The target is a FlgD/Vpr Ig-like domain-containing protein from the FCB group, possibly just one domain of it: MQIEEGLSITEKSGTRIGEFVLHQNYPNPFNPETVIEYQLPRAADVEISIFNLQGQKMTTLVQEYRSAGSHKIIWDGTDKYSQQVASGVYLYQLKIGKFMQVKKMMLLR

The starting binder is a nanobody, numbered sequentially rather than by an antibody scheme: QVQLVESGGGLVQAEGSLRLSCLVSGDVPSLAIMGWYRQAPGKQREFVARIRGADSTYYADSVRGRFTISKDNSKKTLYLQMGSLQPEDTAVYYCRLLGEGVYWGQGTQVTVSS

The target's site spans strands (Thr59 to Glu64, Arg66, Lys72 to Ile74) and loops (Glu33, Asp76, Thr78 to Gln83). Nothing is measured in a lab: structures and outcomes alike are computed. Each step makes swaps in the template, the best design so far.

## Step 1: E100D/V102T

In the binder's CDR3, Glu100 forms a salt bridge with target Arg66 and packs against Lys72, while Val102 grazes target Glu33 and Ile74. Is E100D/V102T predicted to outperform the starting design?

Result: Yes, and it becomes the template. The shorter Asp100 keeps target Lys72 but releases Arg66, which pairs with binder Asp27 instead. Thr102 remains peripheral, and binder Leu98 gains contact with target Glu33. The benefit may come from this rearrangement.

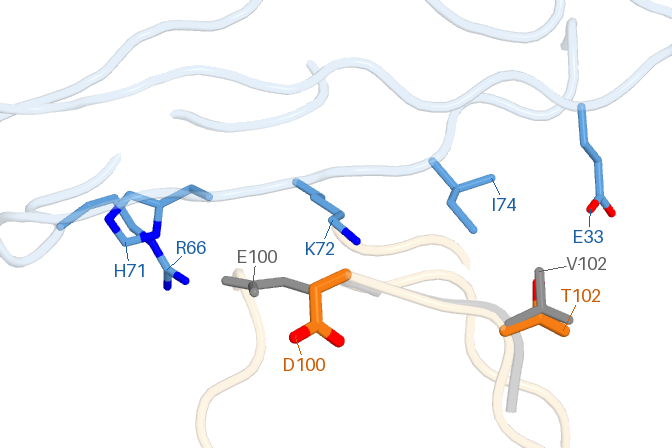
E100D/V102T near target Glu33, Arg66, Lys72 and Ile74, with old side chains gray, new ones orange and target residues blue. In every panel, a dashed line is a polar contact in that particular model; some don't hold up in repeat predictions, and the text doesn't count them.

## Step 2: G99W/G101S

CDR3's Gly99 makes a backbone-to-backbone hydrogen bond with target Ile74, which binder Gly101 only brushes. How would you rate G99W/G101S for predicted binding?

Result: Beneficial, most likely, so both swaps carry forward. Trp99 keeps the bond and packs against target Leu61, Val62 and Ile73, while Ser101 stays marginal. Covering that hydrophobic patch plausibly outweighs losing binder Asp27's salt bridge, though neither swap is tested alone.

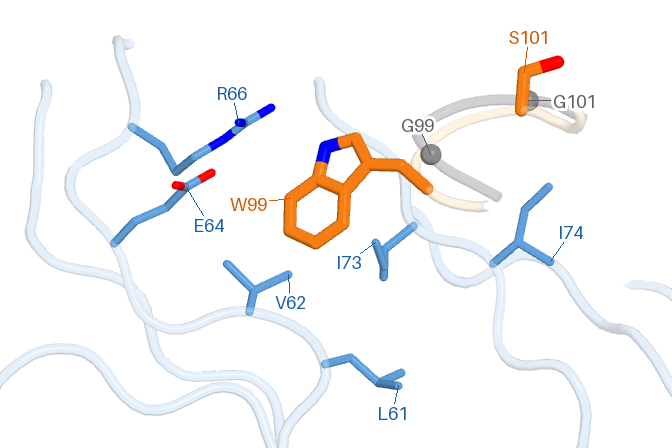
G99W/G101S beside target Leu61, Val62, Ile73 and Ile74.

## Step 3: S56D/W99Y

CDR2's Ser56 hydrogen-bonds to target Lys80 and Ser82 and rests against Tyr81. Binder Trp99 covers the hydrophobic patch. How does predicted binding shift, if at all, with S56D/W99Y?

Result: Sharply downward. Asp56 loses the serine's bonds. Tyr99 hydrogen-bonds to target Arg66 and retains Ile73 and Ile74, but gives up Leu61 and Val62. Either loss could be responsible.

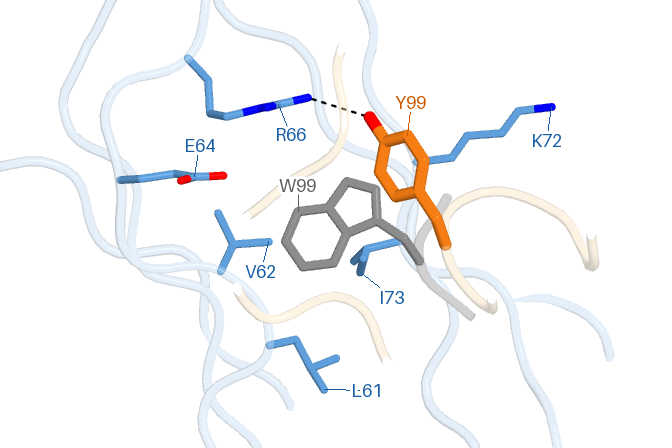
W99Y beside target Leu61, Val62, Arg66 and Ile73.

## Step 4: Y58F/R96K/D100S

CDR2's Tyr58 lies against target Ser82 and Gln83. In CDR3, Arg96 forms a salt bridge with target Glu33, and Asp100 meets target Lys72. Is the prediction for Y58F/R96K/D100S better, worse or a tie?

Result: Much worse, with no reliable pose to inspect. Lysine keeps the charge but lacks arginine's forked hydrogen-bonding tip, one possible cause among three.

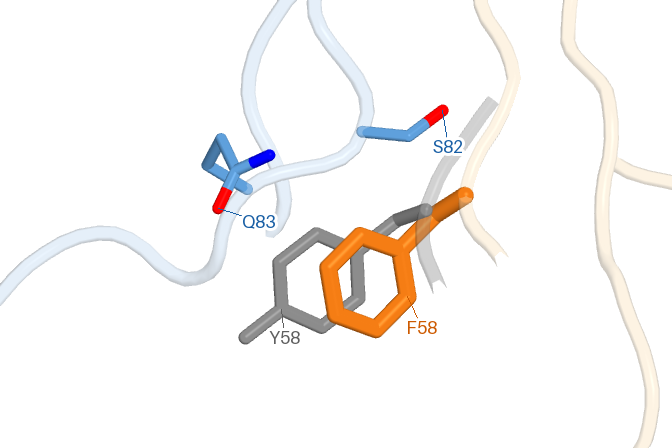
Y58F beside target Ser82 and Gln83.

## Step 5: L31N/R50Y/S56D

CDR1's Leu31 packs along target Thr60 to Gln63. CDR2's Arg50 and Ser56 both hydrogen-bond to target Ser82. Should we expect L31N/R50Y/S56D to outperform the template?

Result: No, it is predicted to fall far short, and its placement is uncertain. Putting a polar amide on a partly hydrophobic strand while replacing two loop contacts may weaken both regions.

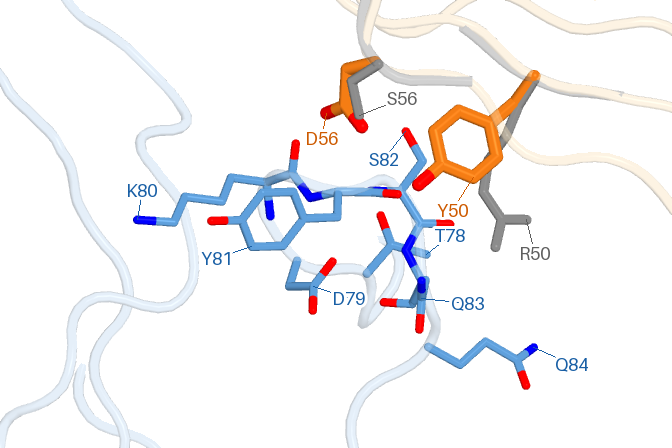
R50Y/S56D, laid onto the template's pose, near target Thr78 to Gln84.

## Step 6: L31F/S56N/W99F

Binder Leu31 and Trp99 share target Leu61 and Val62, while binder Ser56 holds the loop at target Lys80 to Ser82. What rating does L31F/S56N/W99F earn for predicted binding?

Result: Very harmful, most likely. Phe31 moves toward target Glu64, Arg66 and Ile73, Phe99 keeps only the backbone bond, and Asn56 finds no lasting partner. Neither new ring covers target Leu61, which suggests that shape matters as well as hydrophobicity.

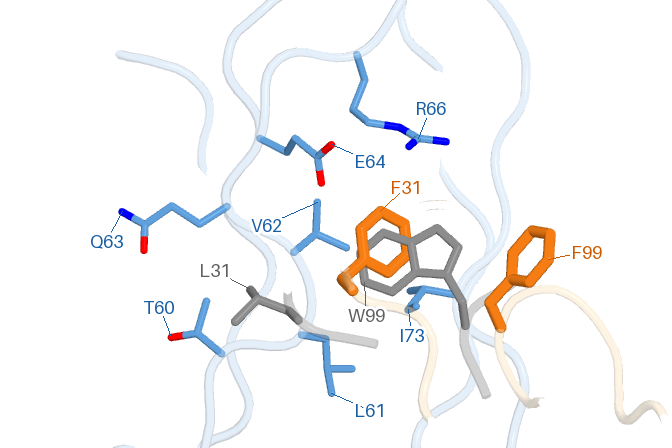
L31F/W99F beside target Thr60 to Glu64, Arg66 and Ile73.

## Step 7: D100E/T102D

CDR3's Asp100 touches target Lys72, and Thr102 skims target Glu33 and Ile74. Which way, if any, does D100E/T102D move predicted binding?

Result: Far downward, and no dependable pose emerges. The starting design accommodates Glu100, so suspicion falls on Asp102, whose charge may repel target Glu33.

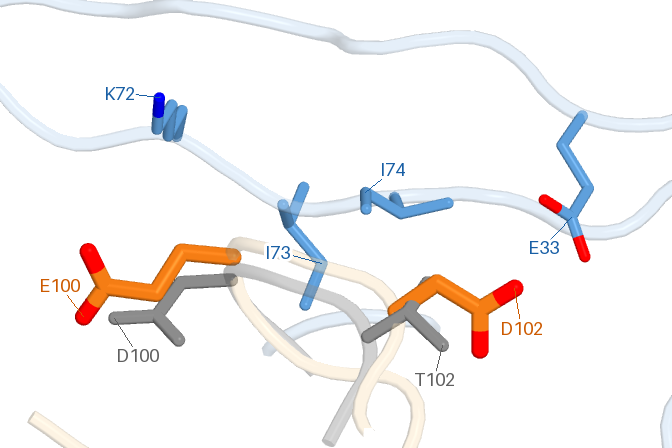
D100E/T102D near target Glu33, Lys72 and Ile74.

## Step 8: P29A/I33D

In CDR1, Pro29 lightly touches target Glu64, and Ile33 grazes target Asp76 and Thr78. Which tag do you expect for P29A/I33D: better, worse or tie?

Result: Worse, by a wide predicted margin. Ala29 brushes target Arg66, Asp33 has no stable contact, and binder Leu31 loses most of its packing. A more flexible CDR1 or an acid near target Asp76 could explain it.

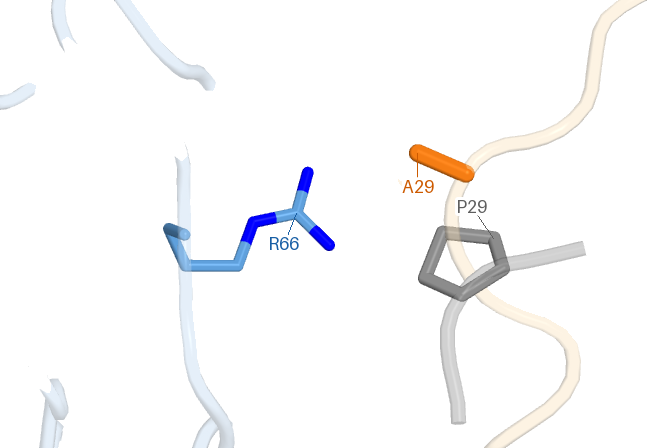
P29A near target Arg66, with the old binder laid onto the new pose.

## Step 9: L31K/I33K/R52K

Binder Leu31 lies along the target strand, and Ile33 near target Asp76. CDR2's Arg52 forms a salt bridge with that aspartate, hydrogen-bonds to target Thr59, Thr78 and Asp79, and packs against Lys80. Does L31K/I33K/R52K beat the template in the prediction?

Result: No, it trails badly and cannot be placed with confidence. Lysine probably cannot reproduce arginine's many bonds, and two hydrophobic side chains become charged as well.

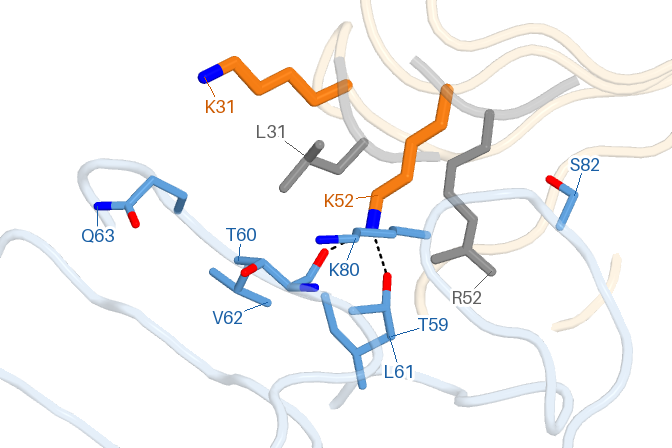
R52K/L31K near target Thr59 to Gln63, Lys80 and Ser82.

## Step 10: P29F/R52H/T57D

Binder Pro29 sits at the edge by target Glu64, Arg52 links the target's strand and loop, and CDR2's Thr57 brushes target Tyr81 and Ser82. How does P29F/R52H/T57D rate for predicted binding?

Result: Strongly harmful, most likely, and the pose is unresolved. Histidine is shorter and mostly uncharged, so it may miss arginine's partners, although the other swaps could contribute.

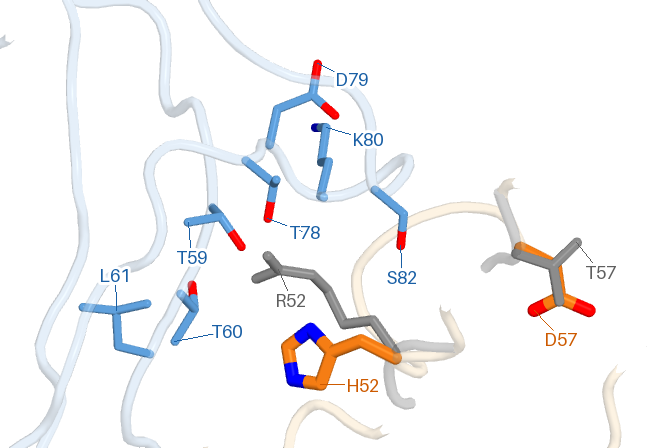
R52H/T57D, laid onto the template's pose, near target Thr59, Thr78, Lys80 and Ser82.

## Step 11: A32S/D55G/Y58G

CDR1's Ala32 and CDR2's Asp55 make no persistent target contact. Binder Tyr58 packs against target Ser82 and Gln83. What shift in predicted binding, if any, follows A32S/D55G/Y58G?

Result: A large shift upward, giving a new template. Ser32 and Gly55 remain out of contact, and Gly58 only skims the target. Binder Ser56 loses one bond, but Arg50 gains a salt bridge with target Asp76, Arg52 reaches target Ser82, and Thr57's backbone bonds to target Gln83. Less bulk and more flexibility may let CDR2 settle against the loop, though no swap can be credited alone.

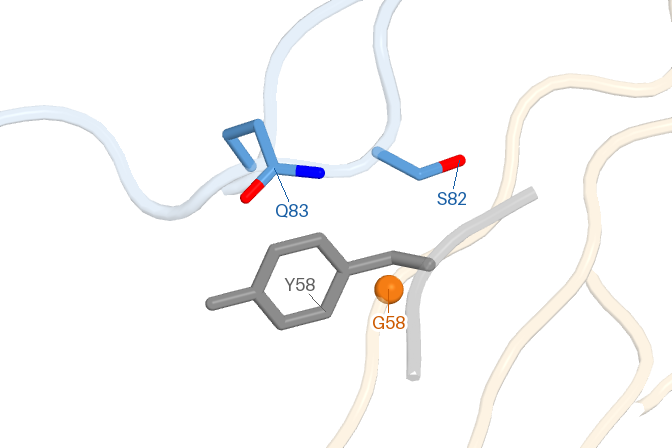
Y58G beside target Ser82 and Gln83.

## Step 12: S56Y/D100K

Binder Ser56 fits against target Lys80, Tyr81 and Ser82, and binder Asp100 against target Lys72. Better, worse or tie: what is the prediction for S56Y/D100K?

Result: Far worse, without a trustworthy pose. Tyrosine may crowd the loop, and Lys100 would bring like charge to target Lys72.

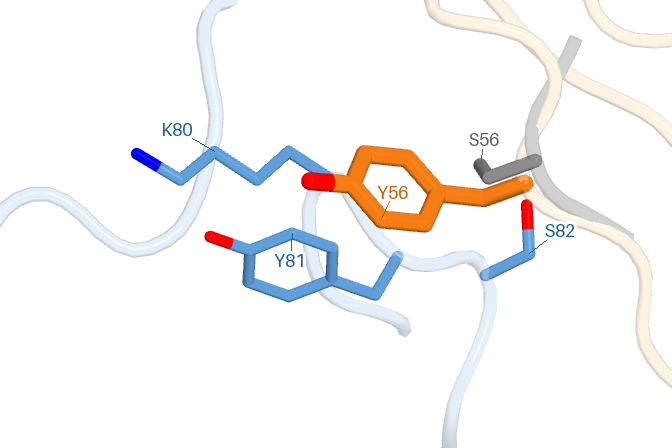
S56Y, laid onto the template's pose, beside target Lys80, Tyr81 and Ser82.

## Step 13: T57A/G58L

Binder Thr57 bonds through its backbone to target Gln83, and Gly58 skims target Ser82 and Gln83. Is T57A/G58L expected to bind better than the template?

Result: No, it is predicted to do much worse. Ala57 loses the bond, Leu58 adds no real packing, and binder Arg50 loses target Asp76. Renewed bulk at position 58 may unseat CDR2.

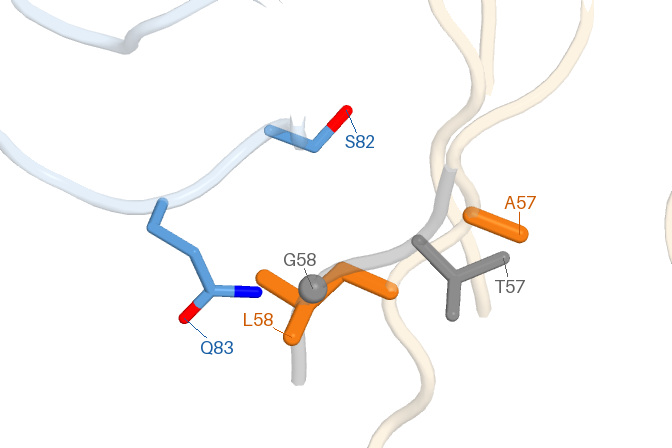
T57A/G58L beside target Ser82 and Gln83.

## Step 14: R52G/S101L

Binder Arg52 engages target Thr59, Asp76, Thr78 to Lys80 and Ser82, whereas Ser101 just brushes target Ile74. What is your rating of R52G/S101L for predicted binding?

Result: Severely harmful, most likely, with no credible pose. Glycine removes the whole arginine side chain, the likelier cause given how little position 101 touches.

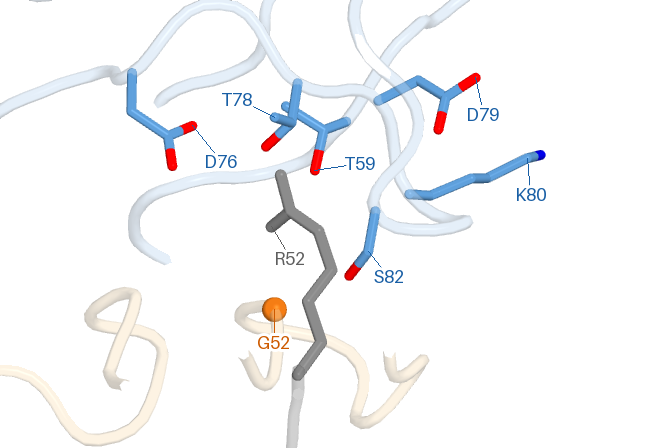
R52G near target Thr59, Asp76, Thr78 and Ser82.

## Step 15: L31I/R52E

Binder Leu31 covers target Thr60 to Gln63, and Arg52 pairs with target Asp76. Does predicted binding move with L31I/R52E, and which way?

Result: Steeply downward, and the binder changes position. Ile31 only grazes target Glu64. Glu52 bonds to target Thr59 and touches Lys80, but both binder salt bridges to Asp76 disappear. Charge repulsion plausibly contributes, as may isoleucine's different branching.

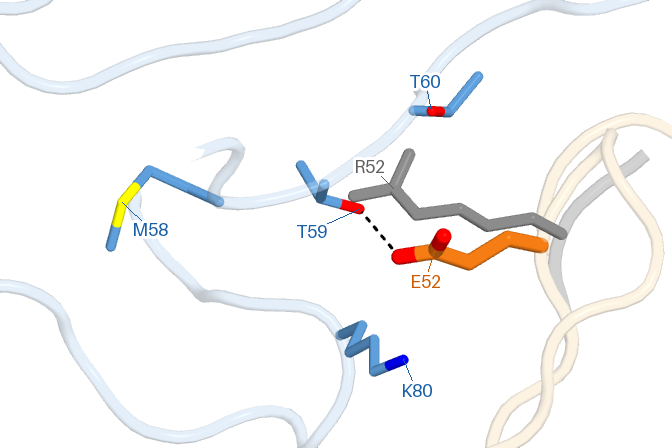
R52E near target Thr59 and Lys80, with the old binder laid onto the new pose.

## Step 16: I33V/T57K/S101G

Binder Ile33 grazes target Asp76 and Thr78, Thr57 bonds to target Gln83, and Ser101 brushes target Ile74. Would you tag the predicted binding of I33V/T57K/S101G better, worse or tie?

Result: Considerably worse, and no pose is convincing. The contacts do not explain so large a drop, since lysine could in principle keep the backbone bond.

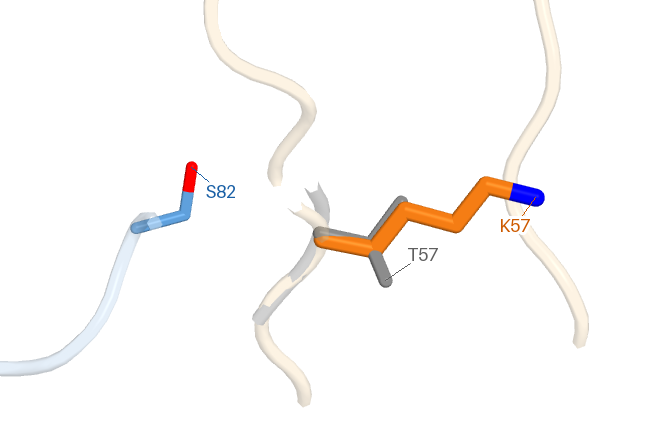
T57K, laid onto the template's pose, near target Ser82.

## Step 17: R52Q/D100Y

Binder Arg52 holds its network around target Asp76, and Asp100 rests against target Lys72. Does the prediction put R52Q/D100Y ahead of the template?

Result: No, far behind, with its placement in doubt. Glutamine can hydrogen-bond but lacks arginine's reach and charge, and Tyr100 removes an acid beside a target lysine. Both may matter.

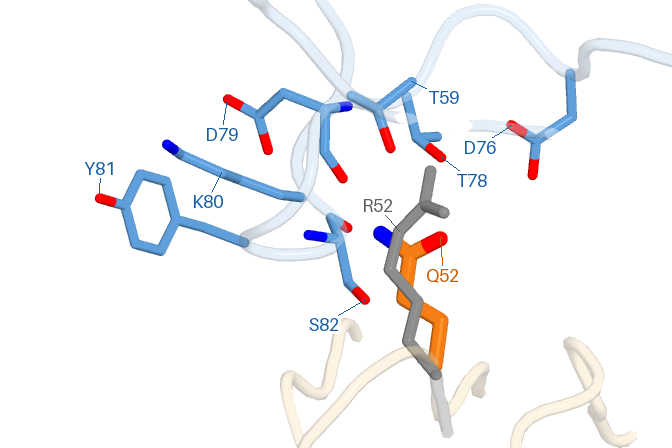
R52Q, laid onto the template's pose, near target Thr59, Asp76 and Thr78 to Ser82.

## What the target wants

The best design comes from step 11 and carries A32S/D55G/Y58G/G99W/E100D/G101S/V102T. It is predicted to bind far better than the start, with a confidently modelled interface.

Its sequence is: QVQLVESGGGLVQAEGSLRLSCLVSGDVPSLSIMGWYRQAPGKQREFVARIRGAGSTGYADSVRGRFTISKDNSKKTLYLQMGSLQPEDTAVYYCRLLWDSTYWGQGTQVTVSS

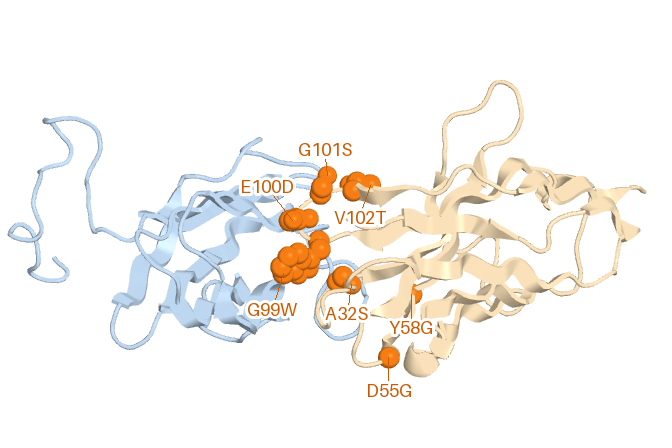
The final complex, with the target pale blue, the binder pale orange and side chains that differ from the start as orange spheres.

Because every step combines swaps, preferences at single positions are inferences. On the target's strands, the predictions favor binder Leu31 along Thr60 to Gln63, and the broad ring of binder Trp99 over Val62, Glu64 and Ile73. Binder Leu98 packs on target Ile74 and Asp76, and position 99 keeps its backbone bond to Ile74.

At the target's loops, they favor long, positive side chains: binder Arg50 and Arg52 at Asp76, and binder Arg96 at Glu33. They also favor a compact CDR2, with a small hydroxyl at Ser56, a backbone bond from Thr57, and glycines at 55 and 58. A short acid at binder position 100 appears to suit target Lys72.

The predictions argue against replacing binder Arg52, Leu31 or Ser56, shrinking the ring at 99, restoring bulk at 58, or adding acids at 33 and 102, close to the target's own.